Designing a nanobody against ribonuclease P

The site on this ribonuclease P protein from Panagrolaimidae poses a mixed chemical problem. Its helices offer largely hydrophobic side chains, while the neighbouring loops and strands add charges and backbone groups. A binder has to cover the nonpolar surface while finding partners for the polar groups it buries.

Target sequence: MSPKAKEHGLRELTVKLEFEKEPKDRVNMETFKSIISAAYIYVFGQIVPSYKIGYFDEQSRKGTVITNAQHLNLLWAALSIYGNHFGQKIAFHYFSIKEE

Starting nanobody (VHH): QVQLVESGGGLVQAGGSLRLSCAASGSVDNFRGMGWYRQAPGKQRELVAAILSPGDIVYADSVKGRFTLSRDNAKNTVYLQMNSLKPEDTAVYYCNVQMSNDYWGQGTQVTVSS

Backbone model:
């Protein structure tokens, strides 16, 4: 539910990171950051448009990504499309959007 | 398996239009994203436009308002209508379907002369 976001200011998108098969290595903040960076490279060929990581909770695997309202659809496109992280099948599930 | 075949590329003057088509052989009903990427010489491949399941369409900022993505489910085909073309749009355009695997077409060249 991203197309109705207000055009100005920052938005914080809350998502849950899920794996088809439970990974052997710890899934922490660095994992979350790396996967999102890879999604941007896959979809845009670069880490643009800009974003920041808010938080990542290791137990729930929920985290947040912050970007300008005008870029929210592109952020969600990258996360929606990216599903194979170096052979590991993943998905981001959308939860909410809030104004910063 | 899914095979993707692009068509409709070519040479066009700035301000002109082209319509790209991508026909899929096989089912794409479980797609996460379906649309077009482009790659200019010396640059990374970048998203142009995609339909996200279940139906939202996203455009790169550089093409928004000029390009229109559409789908004909009966023909299992995606179209990219490209209007007001600029020399900066010159690239190989690739059809892509992201499902459990990534499927890519072979690419079709679009060249926009000034």
């Amino acid at each position: 539910m991203s197309p109705k976001a207000k055009e100005h200011g920052l938005r914080e998108l809350t998502v849950k990171l899920e794996f088809e098969k439970e990974p052997k290595d710890r899934v922490n903040m660095e994992t979350f950051k790396s996967i999102i960076s890879a999604a941007y490279i896959y979809v845009f060929g670069q880490i643009v448009p800009s974003y920041k990581i808010g938080y990542f909770d290791e137990q729930s695997r929920k985290g947040t990504v912050i970007t300008n309202a005008q870029h929210l659809n592109l952020l969600w496109a990258a996360l929606s499309i990216y599903g194979n992280h170096f052979g590991q099948k993943i998905a981001f599930h959308y939860f909410s959007i809030k104004e910063e | 398996q899914v095979q993707l075949v692009e068509s409709g590329g070519g040479l066009v003057q700035a301000g002109g239009s082209l319509r790209l088509s991508c026909a899929a052989s096989g089912s794409v009903d479980n797609f996460r994203g379906m649309g077009w990427y482009r790659q200019a010489p010396g640059k990374q491949r970048e998203l142009v436009a995609a339909i996200l399941s279940p139906g939202d369409i996203v455009y790169a900022d550089s093409v928004k308002g000029r390009f229109t993505l559409s789908r004909d489910n009966a023909k299992n085909t995606v179209y990219l209508q490209m209007n007001s073309l600029k020399p900066e749009d010159t690239a190989v355009y690739y059809c892509n379907v992201q499902m459990s695997n990534d499927y890519w077409g072979q690419g079709t060249q679009v060249t926009v002369s000034s």

All structures and binding outcomes here come from computation, and none has been measured. Residues are numbered sequentially along each chain, with no antibody numbering scheme. Each step makes a substitution in the current lead, the best design so far, and is judged against it. The starting nanobody is the first lead.

Step 1. Q: The binder's Y59, in CDR2, only grazes the target's L74. What does Y59I do? A: Predicted binding is sharply reduced, and the variant cannot be placed reliably on the target. So faint a contact does not explain the loss; the tyrosine may support the nanobody's own structure.

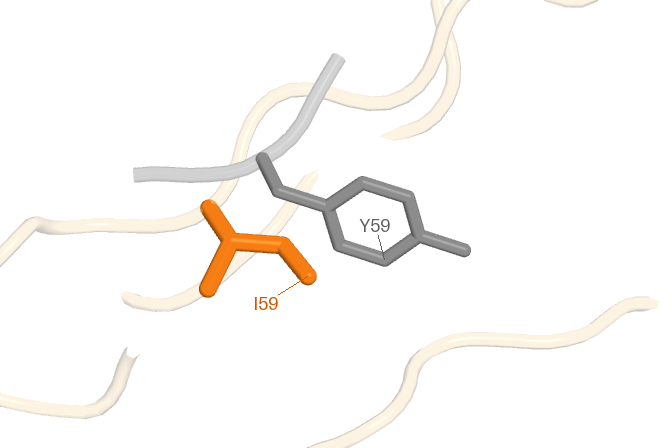
Y59I, with no target residue near enough to draw; close-ups show the old side chain in gray, the new one in orange and target residues in blue. In every panel, a dashed line is a polar contact in that particular model; the text goes by what most predictions agree on, which may be fewer bonds.

Step 2. Q: D102, in the binder's CDR3, lies against the target's Y42 and hydrogen bonds to it. How does D102T fare? A: It ranks far worse, with no dependable binding geometry. Threonine can also hydrogen bond, but its neutral hydroxyl is probably a poor replacement for a carboxylate beside tyrosine.

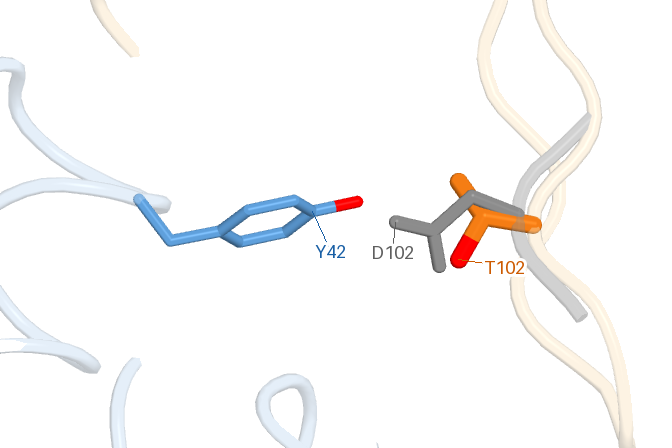
D102T overlaid on the lead's pose, beside the target's Y42.

Step 3. Q: N96, at the base of CDR3, brushes the same target tyrosine. What follows from N96P? A: The modelled interaction gets much weaker, and the complex becomes uncertain. Proline lacks a backbone NH and restricts the chain, so it may distort the stretch that carries the binder's Q98 and D102.

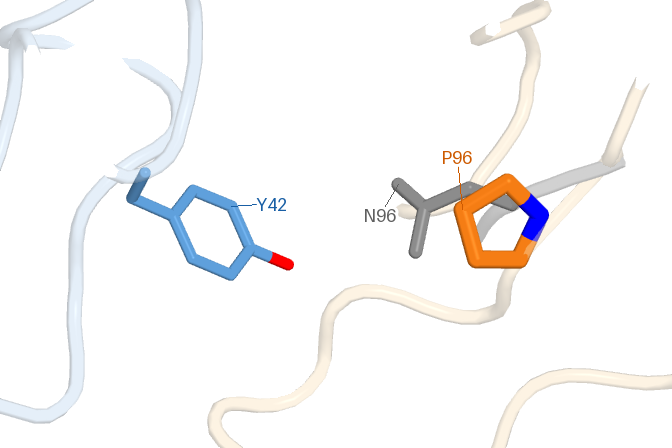
N96P superimposed on the lead's pose, with the target's Y42.

Step 4. Q: The binder's S100, in CDR3, makes marginal contact with the target's K89. What is the effect of S100Y? A: Predicted affinity decreases. The tyrosine does rest against K89, so added contact is evidently not enough. A rigid, neutral ring may be a poor match for this charged edge of the site.

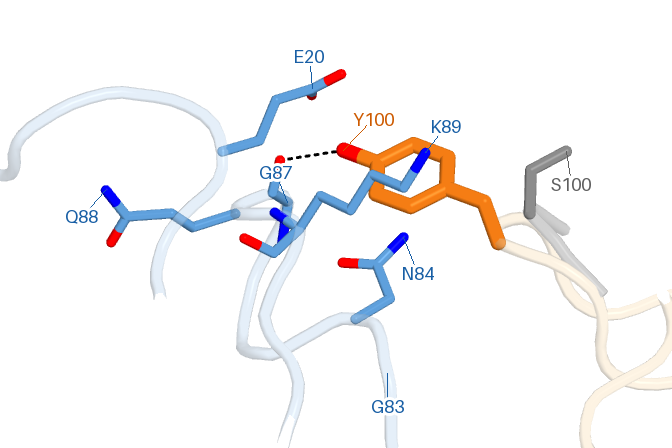
S100Y among the target's E20, G83, N84, G87, Q88 and K89.

Step 5. Q: R32, in CDR1, hydrogen bonds to the backbone of the target's S80. What happens with R32S? A: The substitution is predicted to diminish binding greatly, and no clear pose emerges. Serine is probably too short to reach the backbone that arginine engages.

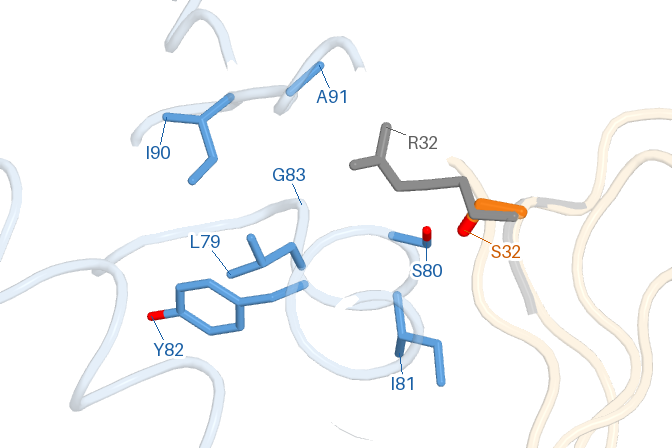
R32S laid onto the lead's pose, near the target's L79 to G83, I90 and A91.

Step 6. Q: The lead still has S100, just touching the target's K89. How does S100T compare? A: It ranks far worse, and its placement is unreliable. The contacts do not account for such a cost from an added methyl group. Branching at the beta carbon, next to the backbone, may disturb the shape of CDR3.

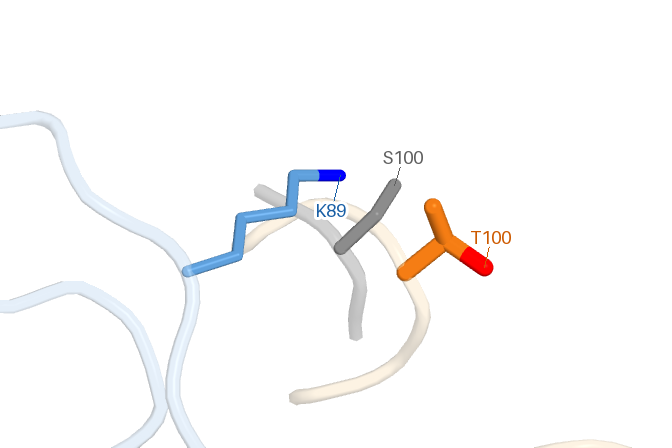
S100T next to the target's K89.

Step 7. Q: S100I puts a hydrocarbon side chain in place of that serine at the edge of the target's K89. What is the result? A: Predicted affinity falls steeply, with no trustworthy complex. Isoleucine shares threonine's beta branch, which strengthens the suspicion about loop shape, and it offers nothing polar to its charged surroundings.

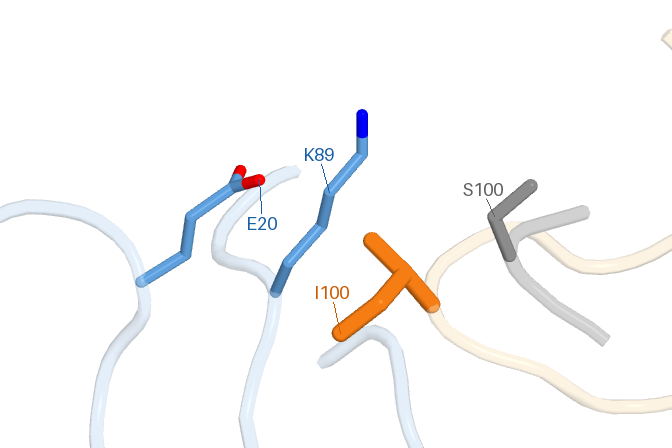
S100I with the target's E20 and K89.

Step 8. Q: R32Y exchanges the arginine that bonds to the target's S80 backbone for another large hydrogen bond donor. How does it rank? A: Far worse, and the model finds no convincing way to dock it. Tyrosine holds its hydroxyl on a stiff ring and probably cannot aim it as arginine aims its flexible, charged tip.

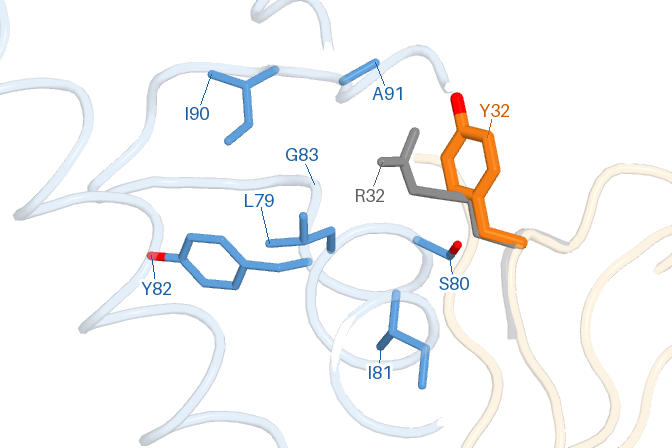
R32Y overlaid on the lead's pose, with the target's L79 to G83, I90 and A91.

Step 9. Q: Q98, in CDR3, hydrogen bonds to the target's Y42 and presses against its I81. What does Q98M do? A: Predicted binding is heavily reduced, and the pose is left in doubt. Methionine has a similar length and could suit I81, but it has no amide. The polar link to Y42 therefore seems important.

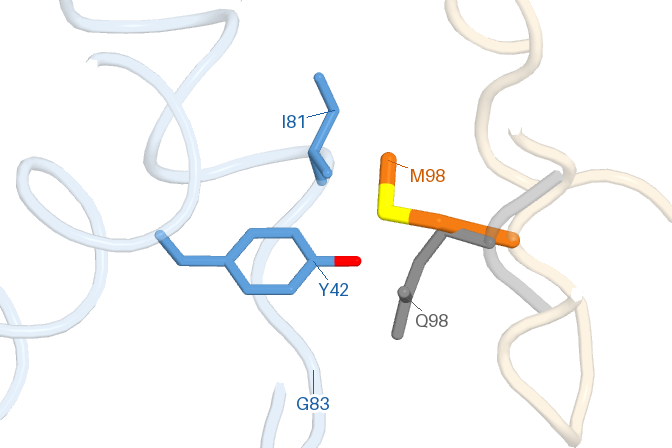
Q98M placed on the lead's pose, near the target's Y42, I81 and G83.

Step 10. Q: The binder's G33, in CDR1, makes only light contact with the target's I81. What comes of G33F? A: The modelled interaction gets far weaker, with no settled arrangement of the partners. There may be no room for a ring here, or the loop may need glycine's backbone freedom to position the adjacent R32.

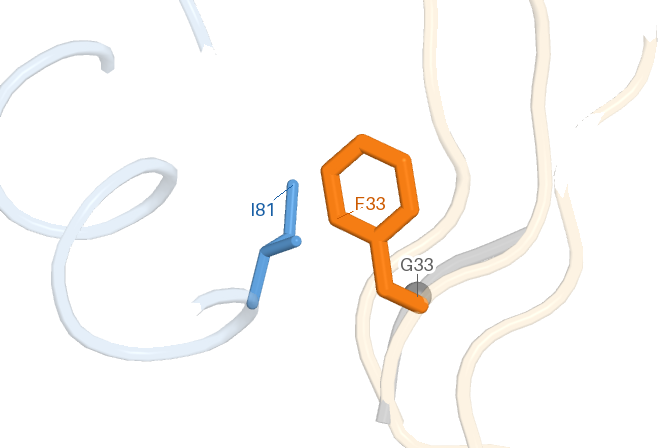
G33F superimposed on the lead's pose, beside the target's I81.

Step 11. Q: L52, in CDR2, sits against the target's A77 and I81. How does L52F change matters? A: It ranks much worse and yields no credible pose. Both side chains are hydrophobic, so the likely difficulty is shape: a broad, flat ring may not fit where leucine meets the helix.

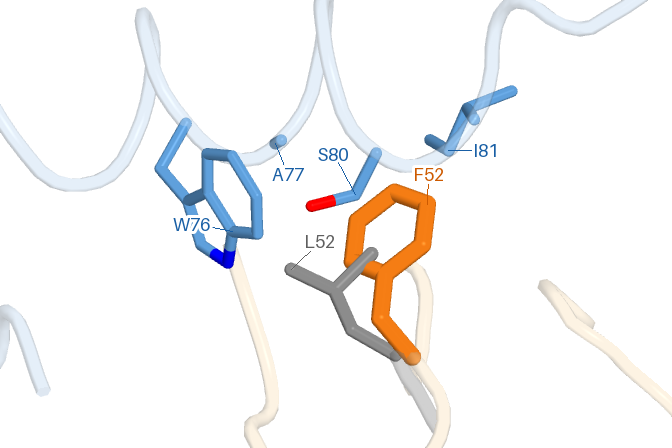
L52F laid onto the lead's pose, facing the target's W76, A77, S80 and I81.

Step 12. Q: The binder's A50, also in CDR2, skims the target's I81. What is expected of A50Y? A: Predicted affinity decreases drastically, and the binding mode is unresolved. As with G33F, a large side chain replaces a tiny one near I81, and it plausibly holds the two surfaces apart.

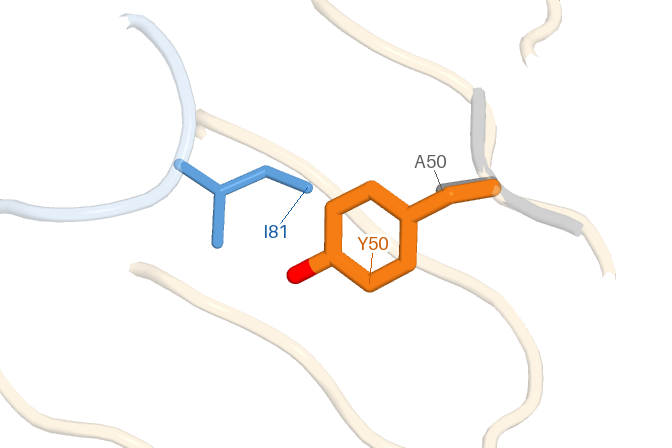
A50Y overlaid on the lead's pose, with the target's I81.

Step 13. Q: R32V puts a compact, nonpolar residue where arginine bonds to the target's S80 backbone. What is the outcome? A: It is predicted to diminish binding severely, again without a reliable pose. Valine's side chain cannot hydrogen bond. Together with serine and tyrosine, it suggests that this position needs both reach and well-aimed donors.

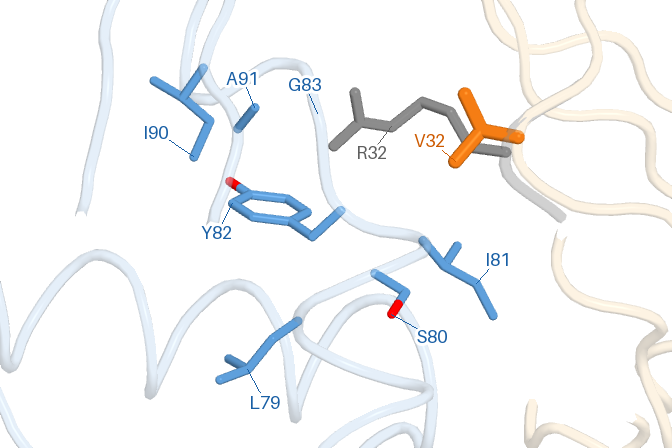
R32V set on the lead's pose, near the target's L79 to G83, I90 and A91.

Step 14. Q: V58, in CDR2, rests on the target's N73 and A77. How does V58P perform? A: The modelled interaction gets much weaker, and no pose can be trusted. Proline is close to valine in size, but it may bend the binder's backbone and pull this contact off the helix.

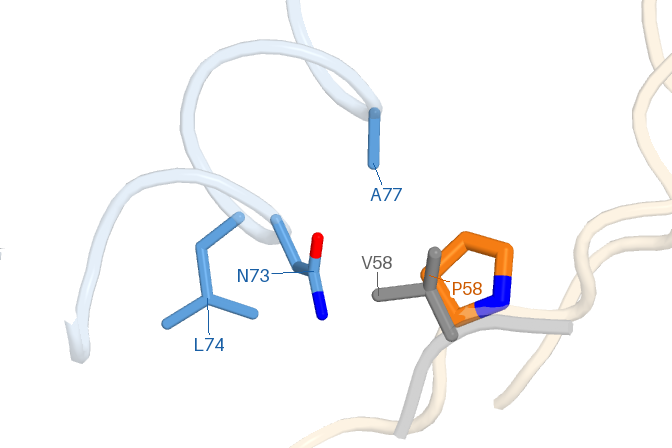
V58P beside the target's N73, L74 and A77.

Step 15. Q: V58N brings an amide to the same contact with the target's N73 and A77. What does it do? A: The variant ranks far worse, and its position on the target is uncertain. Pairing with N73 is conceivable, but a polar group is probably costly against A77. Both results here fit a preference for a nonpolar side chain on an undistorted backbone.

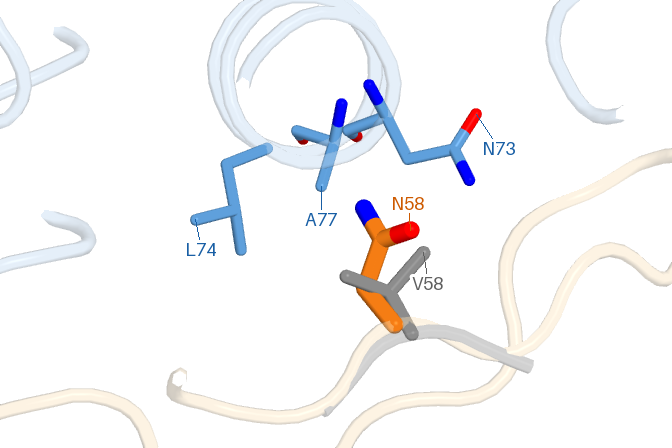
V58N superimposed on the lead's pose, with the target's N73, L74 and A77.

Step 16. Q: L52I swaps the binder's leucine, lying against the target's A77 and I81, for its isomer. What follows? A: Predicted binding is improved, and this design becomes the current lead. I52 touches the same target residues, so the contacts alone do not explain the gain. Its different branching may fit the helix more snugly without adding phenylalanine's bulk.

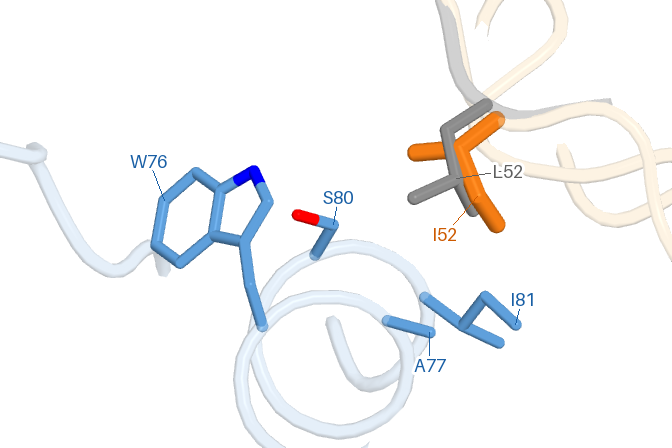
L52I facing the target's W76, A77, S80 and I81.

Step 17. Q: With I52 carried forward, S100R replaces the serine that just reaches the target's K89. How does it compare? A: It is predicted to boost binding, and the current lead now carries L52I/S100R. R100 forms a salt bridge with the target's E20, lies along K89 and makes a backbone hydrogen bond with that lysine. These gains apparently outweigh having its positive charge close to that of K89. Unlike tyrosine, threonine and isoleucine, arginine can reach E20 with an opposite charge, and it has no beta branch.

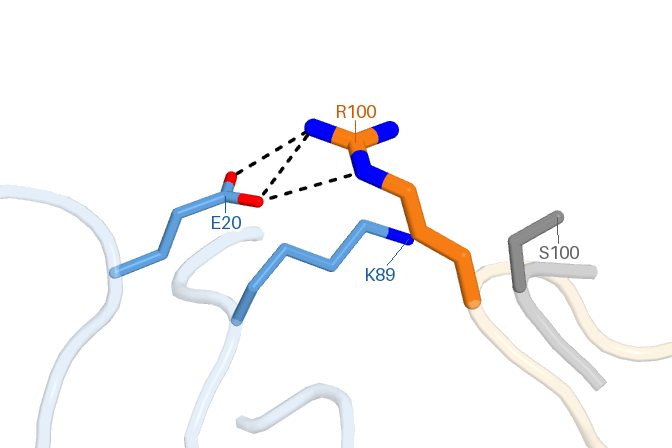
S100R with the target's E20 and K89.

Step 18. Q: In this lead, I52 contacts the target's A77 and I81. What is the effect of I52W? A: Predicted affinity drops a long way, and the complex is no longer well defined. Tryptophan's fused rings probably need more space than the helix face allows.

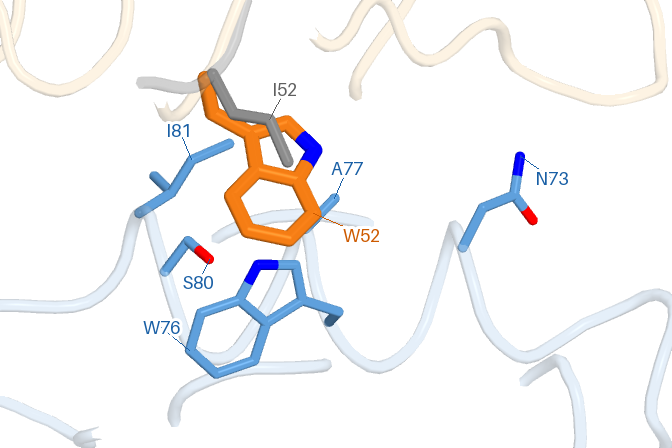
I52W overlaid on the lead's pose, near the target's N73, W76, A77, S80 and I81.

Step 19. Q: I52F sets a smaller aromatic residue against the target's A77 and I81, now with R100 present in the binder. How does it fare? A: It ranks far worse, with no dependable pose. Phenylalanine thus loses in both backgrounds, which suggests that this spot suits a branched aliphatic side chain better than a ring.

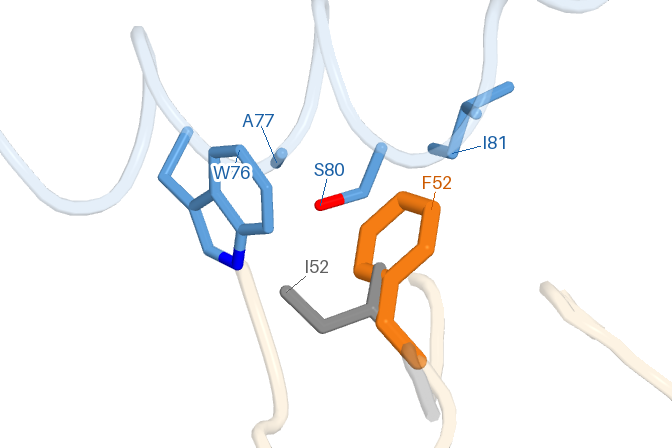
I52F laid onto the lead's pose, facing the target's W76, A77, S80 and I81.

The best design overall is L52I/S100R, which ranks far better than the start and has a confidently predicted interface.

Final sequence: QVQLVESGGGLVQAGGSLRLSCAASGSVDNFRGMGWYRQAPGKQRELVAAIISPGDIVYADSVKGRFTLSRDNAKNTVYLQMNSLKPEDTAVYYCNVQMRNDYWGQGTQVTVSS

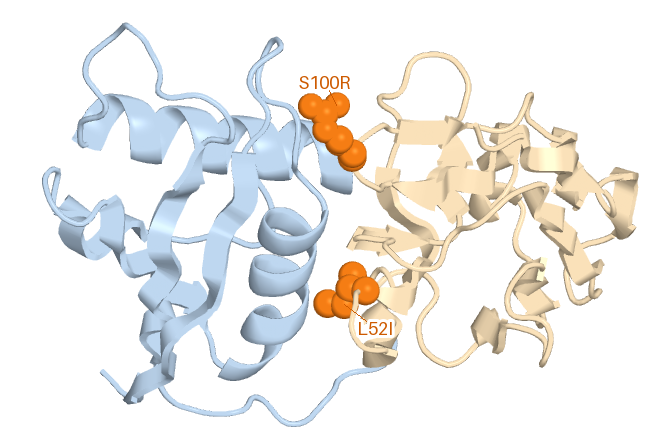
The whole final complex, with the target in pale blue, the binder in pale orange and the substituted side chains, I52 and R100, as orange spheres.

What does this target want from a binder? At the helix bearing its A77 and I81, the predictions favor modest aliphatic side chains: isoleucine over leucine at binder position 52, and valine at 58. Nearby, they favor keeping G33 and A50 small.

Around that patch, they favor specific polar partners. In the final model, the binder's R32 hydrogen bonds to the backbone of the target's S80, Y82 and I90, while its Q98 and D102 both hydrogen bond to the target's Y42. At binder position 100, the long, positive arginine is preferred, probably because it reaches the target's E20. The framework contributes too, although no step tests it: Y37 and L47 rest on the target's V43, L47 also bonds to it backbone to backbone, and Q44 meets the target's G45.

The predictions argue against aromatic rings at binder positions 32, 33, 50, 52 and 100, proline at 58 or 96, asparagine at 58 and beta-branched residues at 100. They also favor retaining R32, Q98, D102 and even the lightly contacting Y59. Most losing variants have no reliable structure, so the reasons offered for these preferences remain inferences.